# Substitutions in a nanobody designed against circovirus ORF1

The target is truncated ORF1 from circovirus, possibly a single domain of it: MPSKKSGRSGPQPHKRWVFTLNNPSEDERKKIRELPISLFDYFIVGEEGNEEGRTPHLQGFANFVKKQTFNKVKWYFGARCHIEKAKGTDQQNKEYCSKEGNLLIECGAPYYSFRV

The starting nanobody, numbered sequentially along its chain, is: QVQLQESGGGLVMTGGSLRLSCAVSGRTSSIALMAWFRQAPGKEREFVSGMHTFLGITYSADSVKDRFTISRDKTKNTVYLQMNSLKPEDTAVYYCAAARSGFYSQIPQEDFYDYWGQGTQVTVSS

All structures and binding effects described here, however plausible, are computed rather than measured.

1. Carrying Ser101Tyr, the binder is predicted to attach to the target far less firmly. Ser101, in the binder's CDR3 loop, hydrogen-bonds to target Glu48 and His57. A tyrosine ring would hold its hydroxyl much farther from the backbone, which may disturb that arrangement, but the mutant yields no reliable model of the complex to check. The starting sequence remains the working design.

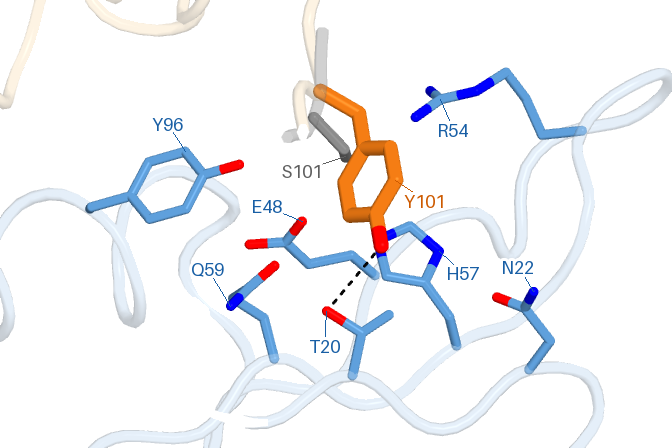
Ser101Tyr near target Glu48, His57 and Gln59, with the old side chain gray, the new one orange and target residues blue. Only one of the repeated predictions is pictured each time, with dashes for its possible hydrogen bonds; a bond that most other predictions lack is treated as absent in the text.

2. For Phe54Tyr/Ser101Thr/Glu110Gln, the predicted direction of binding is sharply downward. In the working design, CDR2 residue Phe54 rests against target Glu95, Tyr96 and Lys99, while Glu110 has no lasting contact. The substitutions add a hydroxyl at 54, add a methyl at 101 and remove a charge at 110. Without a dependable pose their effects cannot be separated, and none is kept.

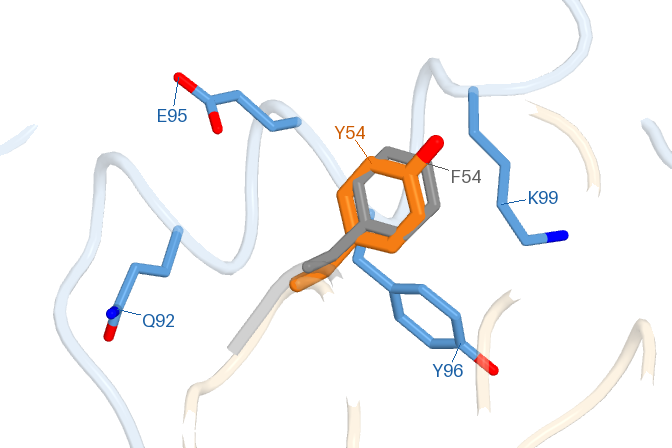
Phe54Tyr beside target Gln92, Glu95, Tyr96 and Lys99.

3. There is reason to expect that Arg100Trp makes binding stronger. The binder's Arg100 forms a salt bridge with target Glu51 but also lies against the like-charged target Arg54. Tryptophan gives up the bridge while keeping the packing on Arg54 and a backbone hydrogen bond to target Lys99. A neutral aromatic ring plausibly makes a better neighbor for that arginine. Elsewhere, binder Ser30 gains a backbone hydrogen bond to Lys99, although binder Arg27 now approaches the charge of Arg54. This mutant becomes the working design.

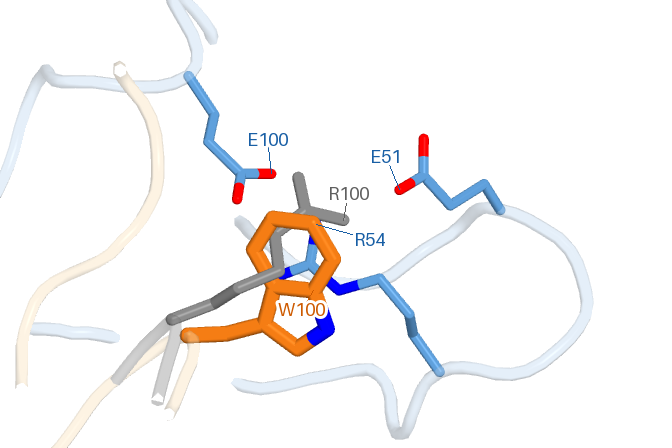
Arg100Trp among target Glu51, Arg54 and Glu100.

4. Here Ala32Gln/Leu55Phe/Ile57Ala/Phe103Met is examined, and predicted binding is greatly diminished. All these binder positions supply packing: Ala32 on target Tyr96, Leu55 on Gln92 and Asn93, Ile57 on Lys87, and Phe103 across the strand residues Val18, Phe19, Thr20, His82 and Glu84. Reshaping so much of the contact surface may spoil the fit, but no credible complex emerges to show where. The mutant is discarded.

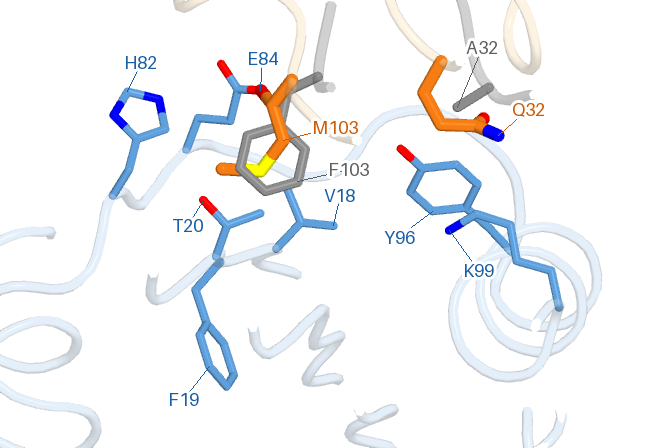
Phe103Met and Ala32Gln, with target Val18, Phe19, Thr20, His82, Glu84 and Tyr96.

5. Here Ile31Leu/Gly56Asn/Ile57Val/Trp100Arg keeps predicted binding about steady. The restored arginine recovers its salt bridge to target Glu51 along with its unfavorable proximity to Arg54, and binder Ser30 loses its backbone bond. Val57 no longer reaches target Lys87, Asn56 grazes Gln92, and position 31 stays out of contact. Since tryptophan was preferred in isolation, the other substitutions may offset its loss, though the contacts do not show how. The working design keeps Trp100.

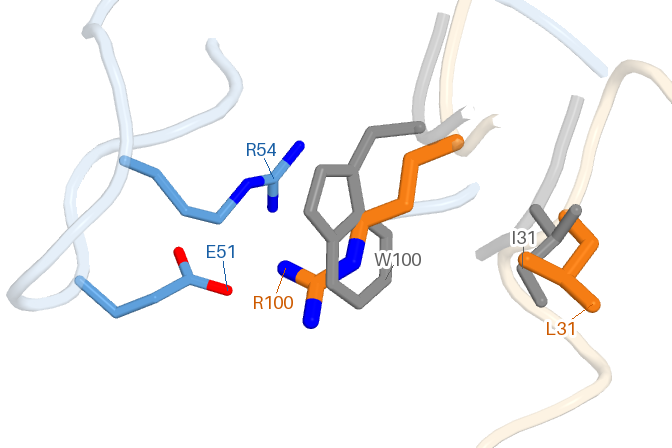
Trp100Arg and Ile31Leu, with target Glu51 and Arg54.

6. With Ser30Arg/Ser101Tyr/Tyr104Phe, the binder is expected to hold the target much less firmly. In the working design, Ser30 of CDR1 bonds through the backbone to target Lys99, and Ser101 now only brushes Glu48, His57, Gln59 and Tyr96. Binder Tyr104 lies against target Lys87 and makes a backbone hydrogen bond to Glu84. The mutant cannot be placed reliably, so the cause is unresolved, and it is set aside.

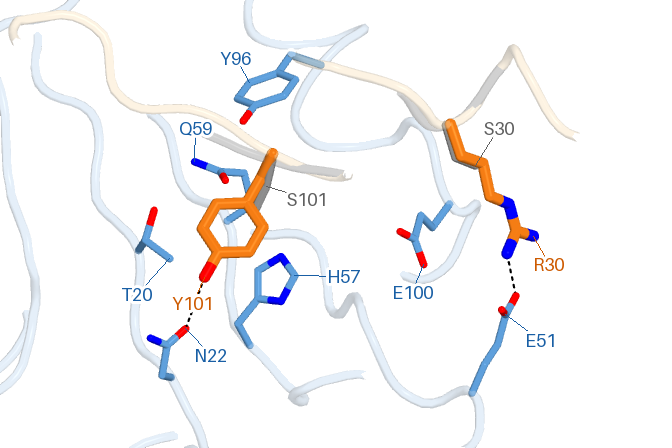
Ser101Tyr and Ser30Arg, with target Thr20, Asn22, Glu51, His57 and Glu100.

7. For Tyr104Phe alone, computed binding moves steeply downward. The substitution removes only a hydroxyl, and the phenylalanine retains both the packing on target Lys87 and the backbone bond to Glu84. The contacts therefore do not explain the loss, and the working design is unchanged.

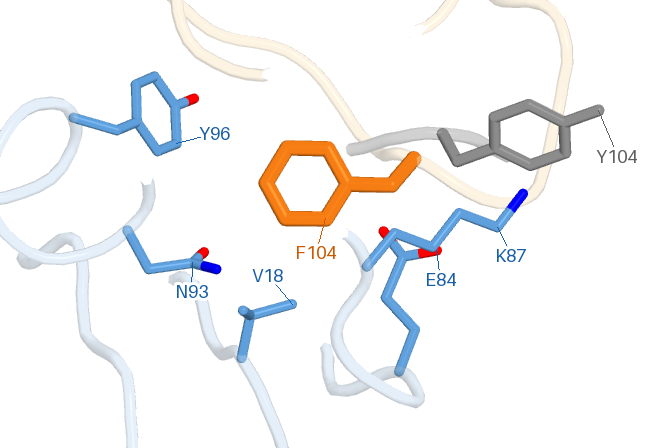
Tyr104Phe beside target Val18, Glu84, Lys87, Asn93 and Tyr96.

8. There is reason to expect that Ser30Thr/Phe54Leu/Leu55Phe/Ser105Leu makes binding much weaker. Binder residues 54 and 55 cover the target helix that runs through Gln92 and Tyr96, and here their aromatic and aliphatic side chains trade places. Leucine at 105 also lacks the hydroxyl with which serine bonds to target Glu84, while threonine adds a branch at 30. Any of these could matter, but the pose is too uncertain to say, and none is retained.

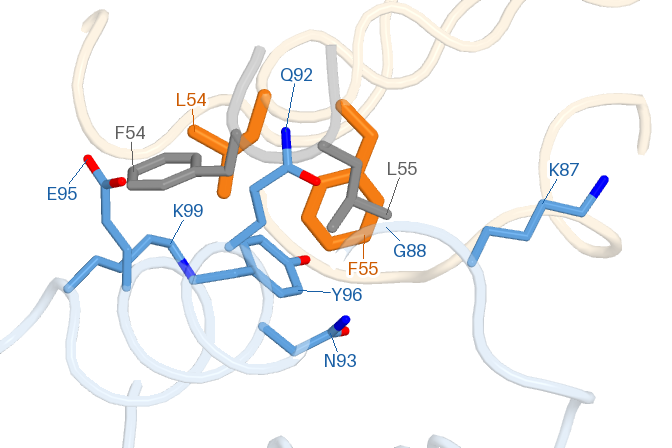
Leu55Phe and Phe54Leu along target Gln92, Asn93, Glu95, Tyr96 and Lys99.

9. Ser101Thr is examined next, and modelled binding is greatly reduced by it. Like serine, threonine only skims target Glu48, His57, Gln59 and Tyr96. The differences lie elsewhere: binder Tyr104 gains contacts with target Val18, Ala86 and Lys87, but Ser30 loses its bond to Lys99, Leu55 leaves Gln92, and Phe103 leaves Val18. Branching next to the backbone may shift the loop and unsettle its neighbors. Serine stays in the working design.

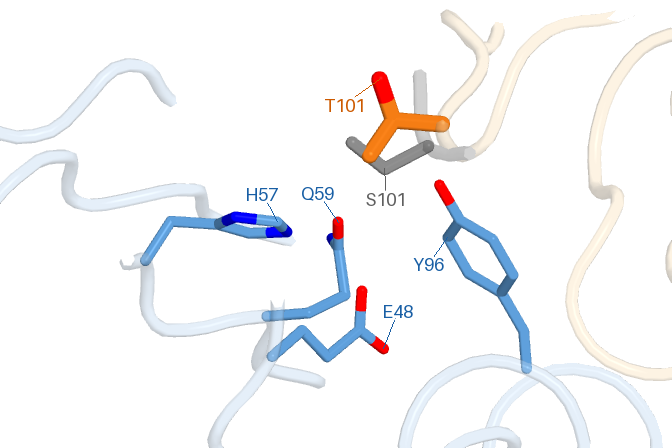
Ser101Thr near target Glu48, His57, Gln59 and Tyr96.

10. Here Ser30Arg/Tyr59Lys/Ser101Tyr/Tyr104Phe raises predicted binding. Binder Arg30 keeps the backbone bond to target Lys99 and forms salt bridges with Glu51 and Glu100, albeit close to Arg54. Tyr101 packs against target Thr20 and His57 and hydrogen-bonds to Asn22, so this site can accommodate a large ring. Phe104 keeps the tyrosine's contacts, Ser105 gains a bond to target His82, and Phe103 slips off Thr20. The only difference from mutant 6 is Lys59, which makes no persistent contact with the target, so the contacts leave its influence unexplained. The whole set enters the working design.

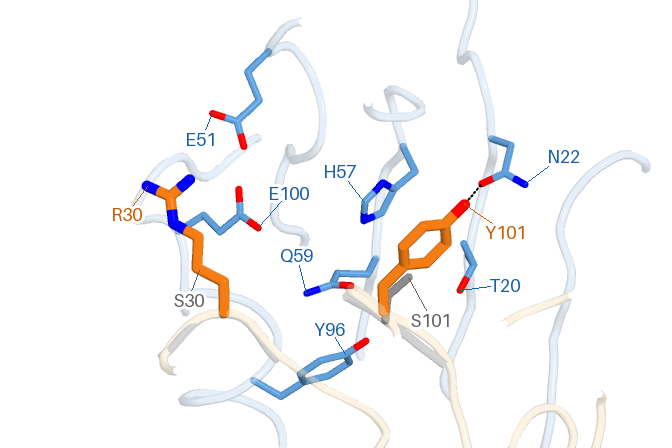
Ser101Tyr and Ser30Arg, with target Thr20, Asn22, Glu51, His57 and Glu100.

11. Carrying Ala32Ser/Ile57Thr/Tyr101Phe/Gly102Leu, the binder is predicted to attach far more loosely. Polar groups replace the nonpolar side chains facing target Tyr96 and Lys87, and position 101 loses the hydroxyl that can bond to Asn22. Leucine also adds bulk at binder Gly102, whose backbone bonds to target Tyr96. No trustworthy pose distinguishes these possible causes, and the mutant is dropped.

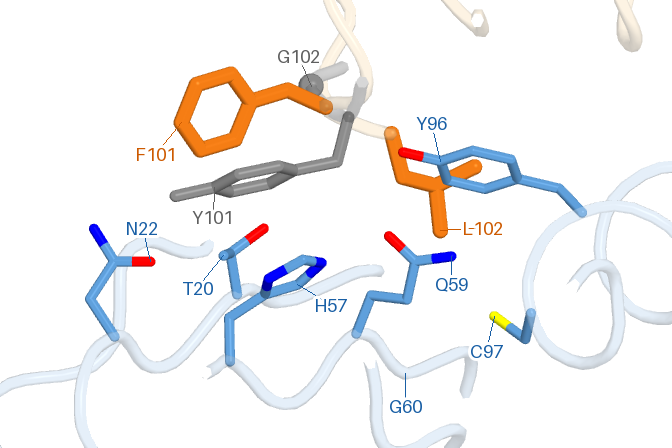
Tyr101Phe and Gly102Leu laid onto the earlier design's pose, near target Thr20, Asn22, His57, Gln59 and Tyr96.

12. For Phe54Trp/Leu55Trp/Phe103Ala/Phe104Leu, the expected direction of binding is strongly downward. The binder's CDR2 gains bulk against the target helix, while CDR3 loses the rings that cover target Val18, Phe19, Glu84 and Tyr96 (from 103) and Lys87 (from 104). Crowding in one place and a cavity in another would be a reasonable explanation, though no reliable structure confirms it. The working design stands.

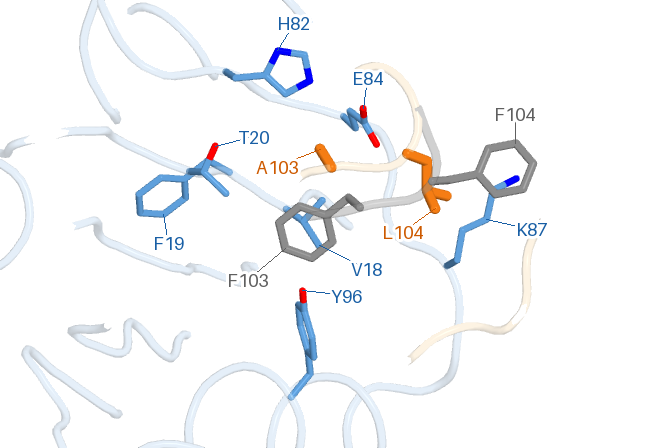
Phe103Ala and Phe104Leu, with target Val18, Phe19, Glu84, Lys87 and Tyr96.

13. There is reason to expect that Gly102Trp makes binding far weaker. Glycine lets the binder's backbone come close enough to hydrogen-bond to target Tyr96, and the mutant finds no convincing pose. The likely inference, consistent with the leucine in mutant 11, is that this position has little room for a side chain or needs glycine's backbone flexibility. Gly102 is kept.

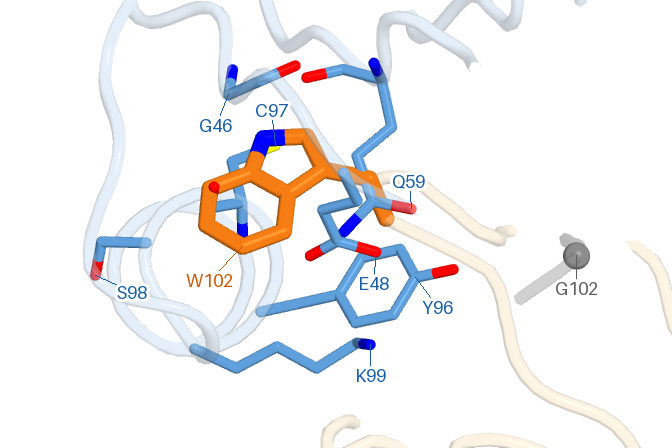
Gly102Trp laid onto the earlier design's pose, among target Glu48, Gln59, Tyr96, Cys97 and Lys99.

14. When Ala32Val/Phe54Glu/Leu55His is examined, predicted binding is sharply diminished. Valine enlarges the small binder residue against target Tyr96, glutamate puts a negative charge where a ring lay beside target Glu95, and histidine makes the contact with Gln92 and Asn93 more polar. The helix may prefer nonpolar partners, but with no dependable complex this remains an inference about the group. None is carried forward.

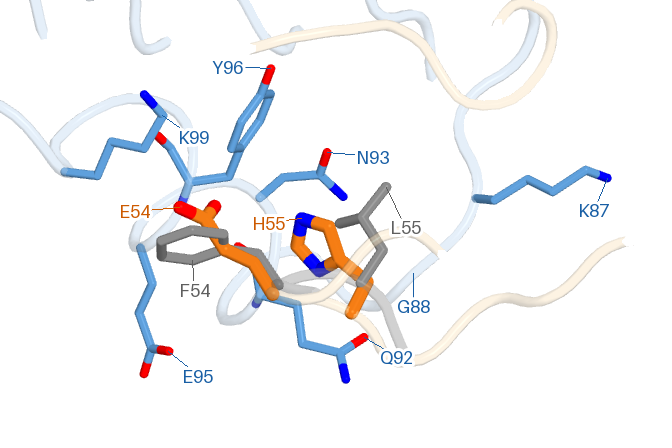
Leu55His and Phe54Glu laid onto the earlier design's pose, beside target Gln92, Asn93, Glu95, Tyr96 and Lys99.

15. Here Gly56Asn/Ile57Leu/Phe112Lys raises computed binding. Binder Leu57 preserves the packing on target Lys87, Asn56 lightly touches Gln92, and position 112 stays clear of the target. Leu55 now also meets Lys87, and Phe103 regains Thr20 and His82 while leaving Tyr96. Hydrogen bonds from the Phe104 backbone to target Glu84 and from Ser105 to His82 are lost. Fuller packing on the lysine and the strands may outweigh these losses, although no single substitution can be credited. This mutant becomes the working design.

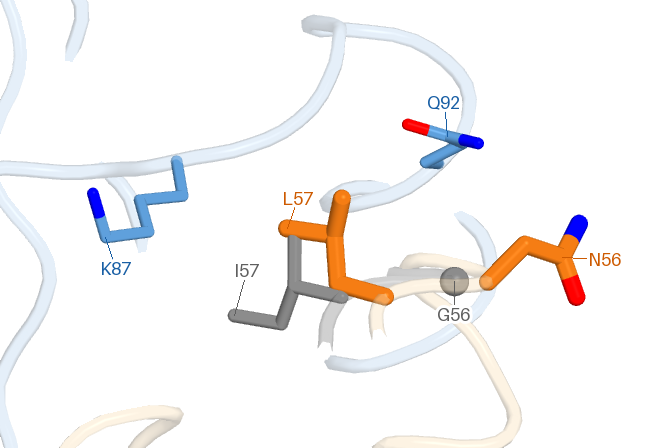
Ile57Leu and Gly56Asn beside target Lys87 and Gln92.

16. With Arg27Lys/Phe54Leu/Tyr101Leu/Ser105Asn, the binder is expected to attach much less firmly. Leucines replace the rings lying on the target helix and on Thr20 and His57, and the one at 101 cannot hydrogen-bond to Asn22. The binder's partners for target Glu51 (position 27) and Glu84 (position 105) stay polar but change their reach. The modelled placement is too doubtful to apportion the loss, and the mutant is not kept.

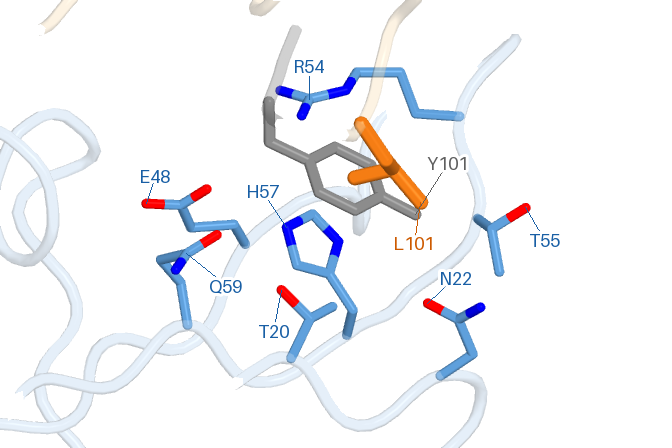
Tyr101Leu near target Thr20, Asn22, His57 and Gln59.

17. For Ala32Val/Leu55Ile/Phe103Ser/Gln106Met, predicted binding turns steeply downward. Binder Phe103 by now spans target Val18, Phe19, Thr20, His82, Ile83 and Glu84, a surface that serine is too small to cover. The other substitutions add branching beside target Tyr96 and Lys87 and alter a glancing contact with His82. Loss of the ring is a plausible cause, but it is not isolated and no reliable pose is obtained. The working design is unchanged.

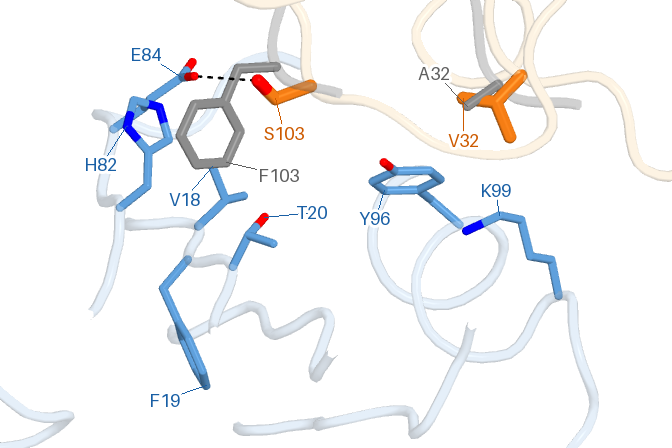
Phe103Ser and Ala32Val, with target Val18, Phe19, Thr20, His82, Glu84 and Tyr96.

18. There is reason to expect that Arg27Asn makes binding neither appreciably stronger nor weaker. The binder's salt bridge from position 27 to target Glu51 disappears, and asparagine forms no lasting contact in its place. Binder Arg30 also pairs with Glu51 in the working design, which may make this bridge dispensable. Arg27 is retained.

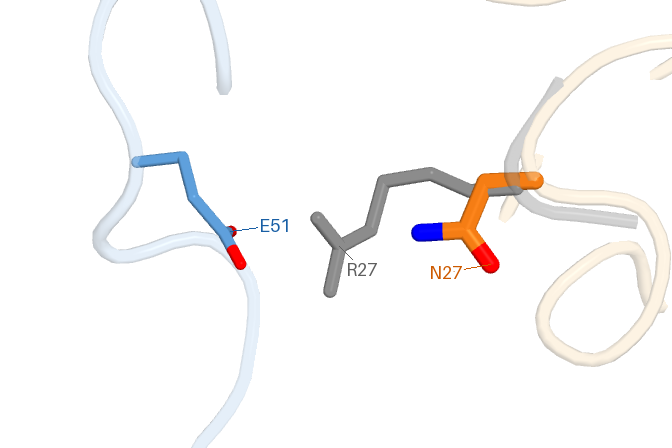
Arg27Asn near target Glu51.

The best design overall is mutant 15, which has a confidently modelled interface and is predicted to bind far better than the starting nanobody. It carries Ser30Arg/Gly56Asn/Ile57Leu/Tyr59Lys/Arg100Trp/Ser101Tyr/Tyr104Phe/Phe112Lys.

Its sequence is: QVQLQESGGGLVMTGGSLRLSCAVSGRTSRIALMAWFRQAPGKEREFVSGMHTFLNLTKSADSVKDRFTISRDKTKNTVYLQMNSLKPEDTAVYYCAAAWYGFFSQIPQEDKYDYWGQGTQVTVSS

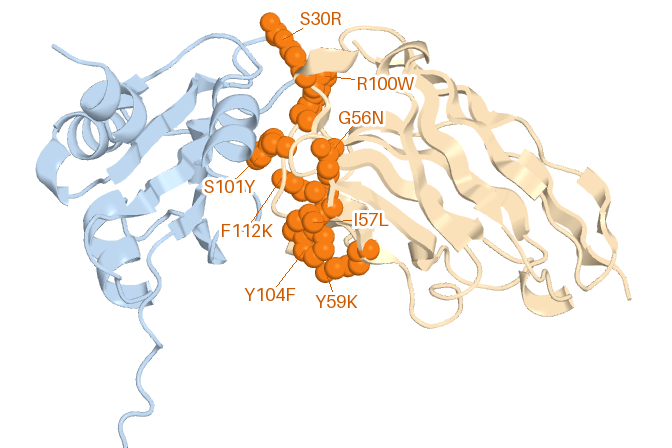
The final complex, with the target pale blue, the binder pale orange and side chains that differ from the start shown as orange spheres.

Against this target, the predictions favor an aromatic CDR3 built around a glycine. Trp100 lies on target Arg54, Gly102 brings the backbone up to Tyr96, Phe103 covers the strands around Val18 and His82, and Ser105 offers a hydroxyl to Glu84. Tyr101 reaches target Thr20, Asn22 and His57, and Phe104 rests on Lys87, but each is unfavorable when introduced alone, and they are favored only in company with Arg30 and Lys59.

In the other loops, the predictions favor a positive side chain at binder position 30 for target Glu51 and Glu100, with little apparent need for another at 27. They also favor nonpolar cover for the target helix and Lys87, supplied by a small Ala32, an aromatic Phe54 and leucines at 55 and 57, with His52 also resting on target Tyr96. Best avoided are bulk at 102, threonine at 101 and probably a positive charge at 100. Every mutant altering 32, 54, 55 or 103 is predicted to bind far worse, so these residues are best preserved, although none is tested alone.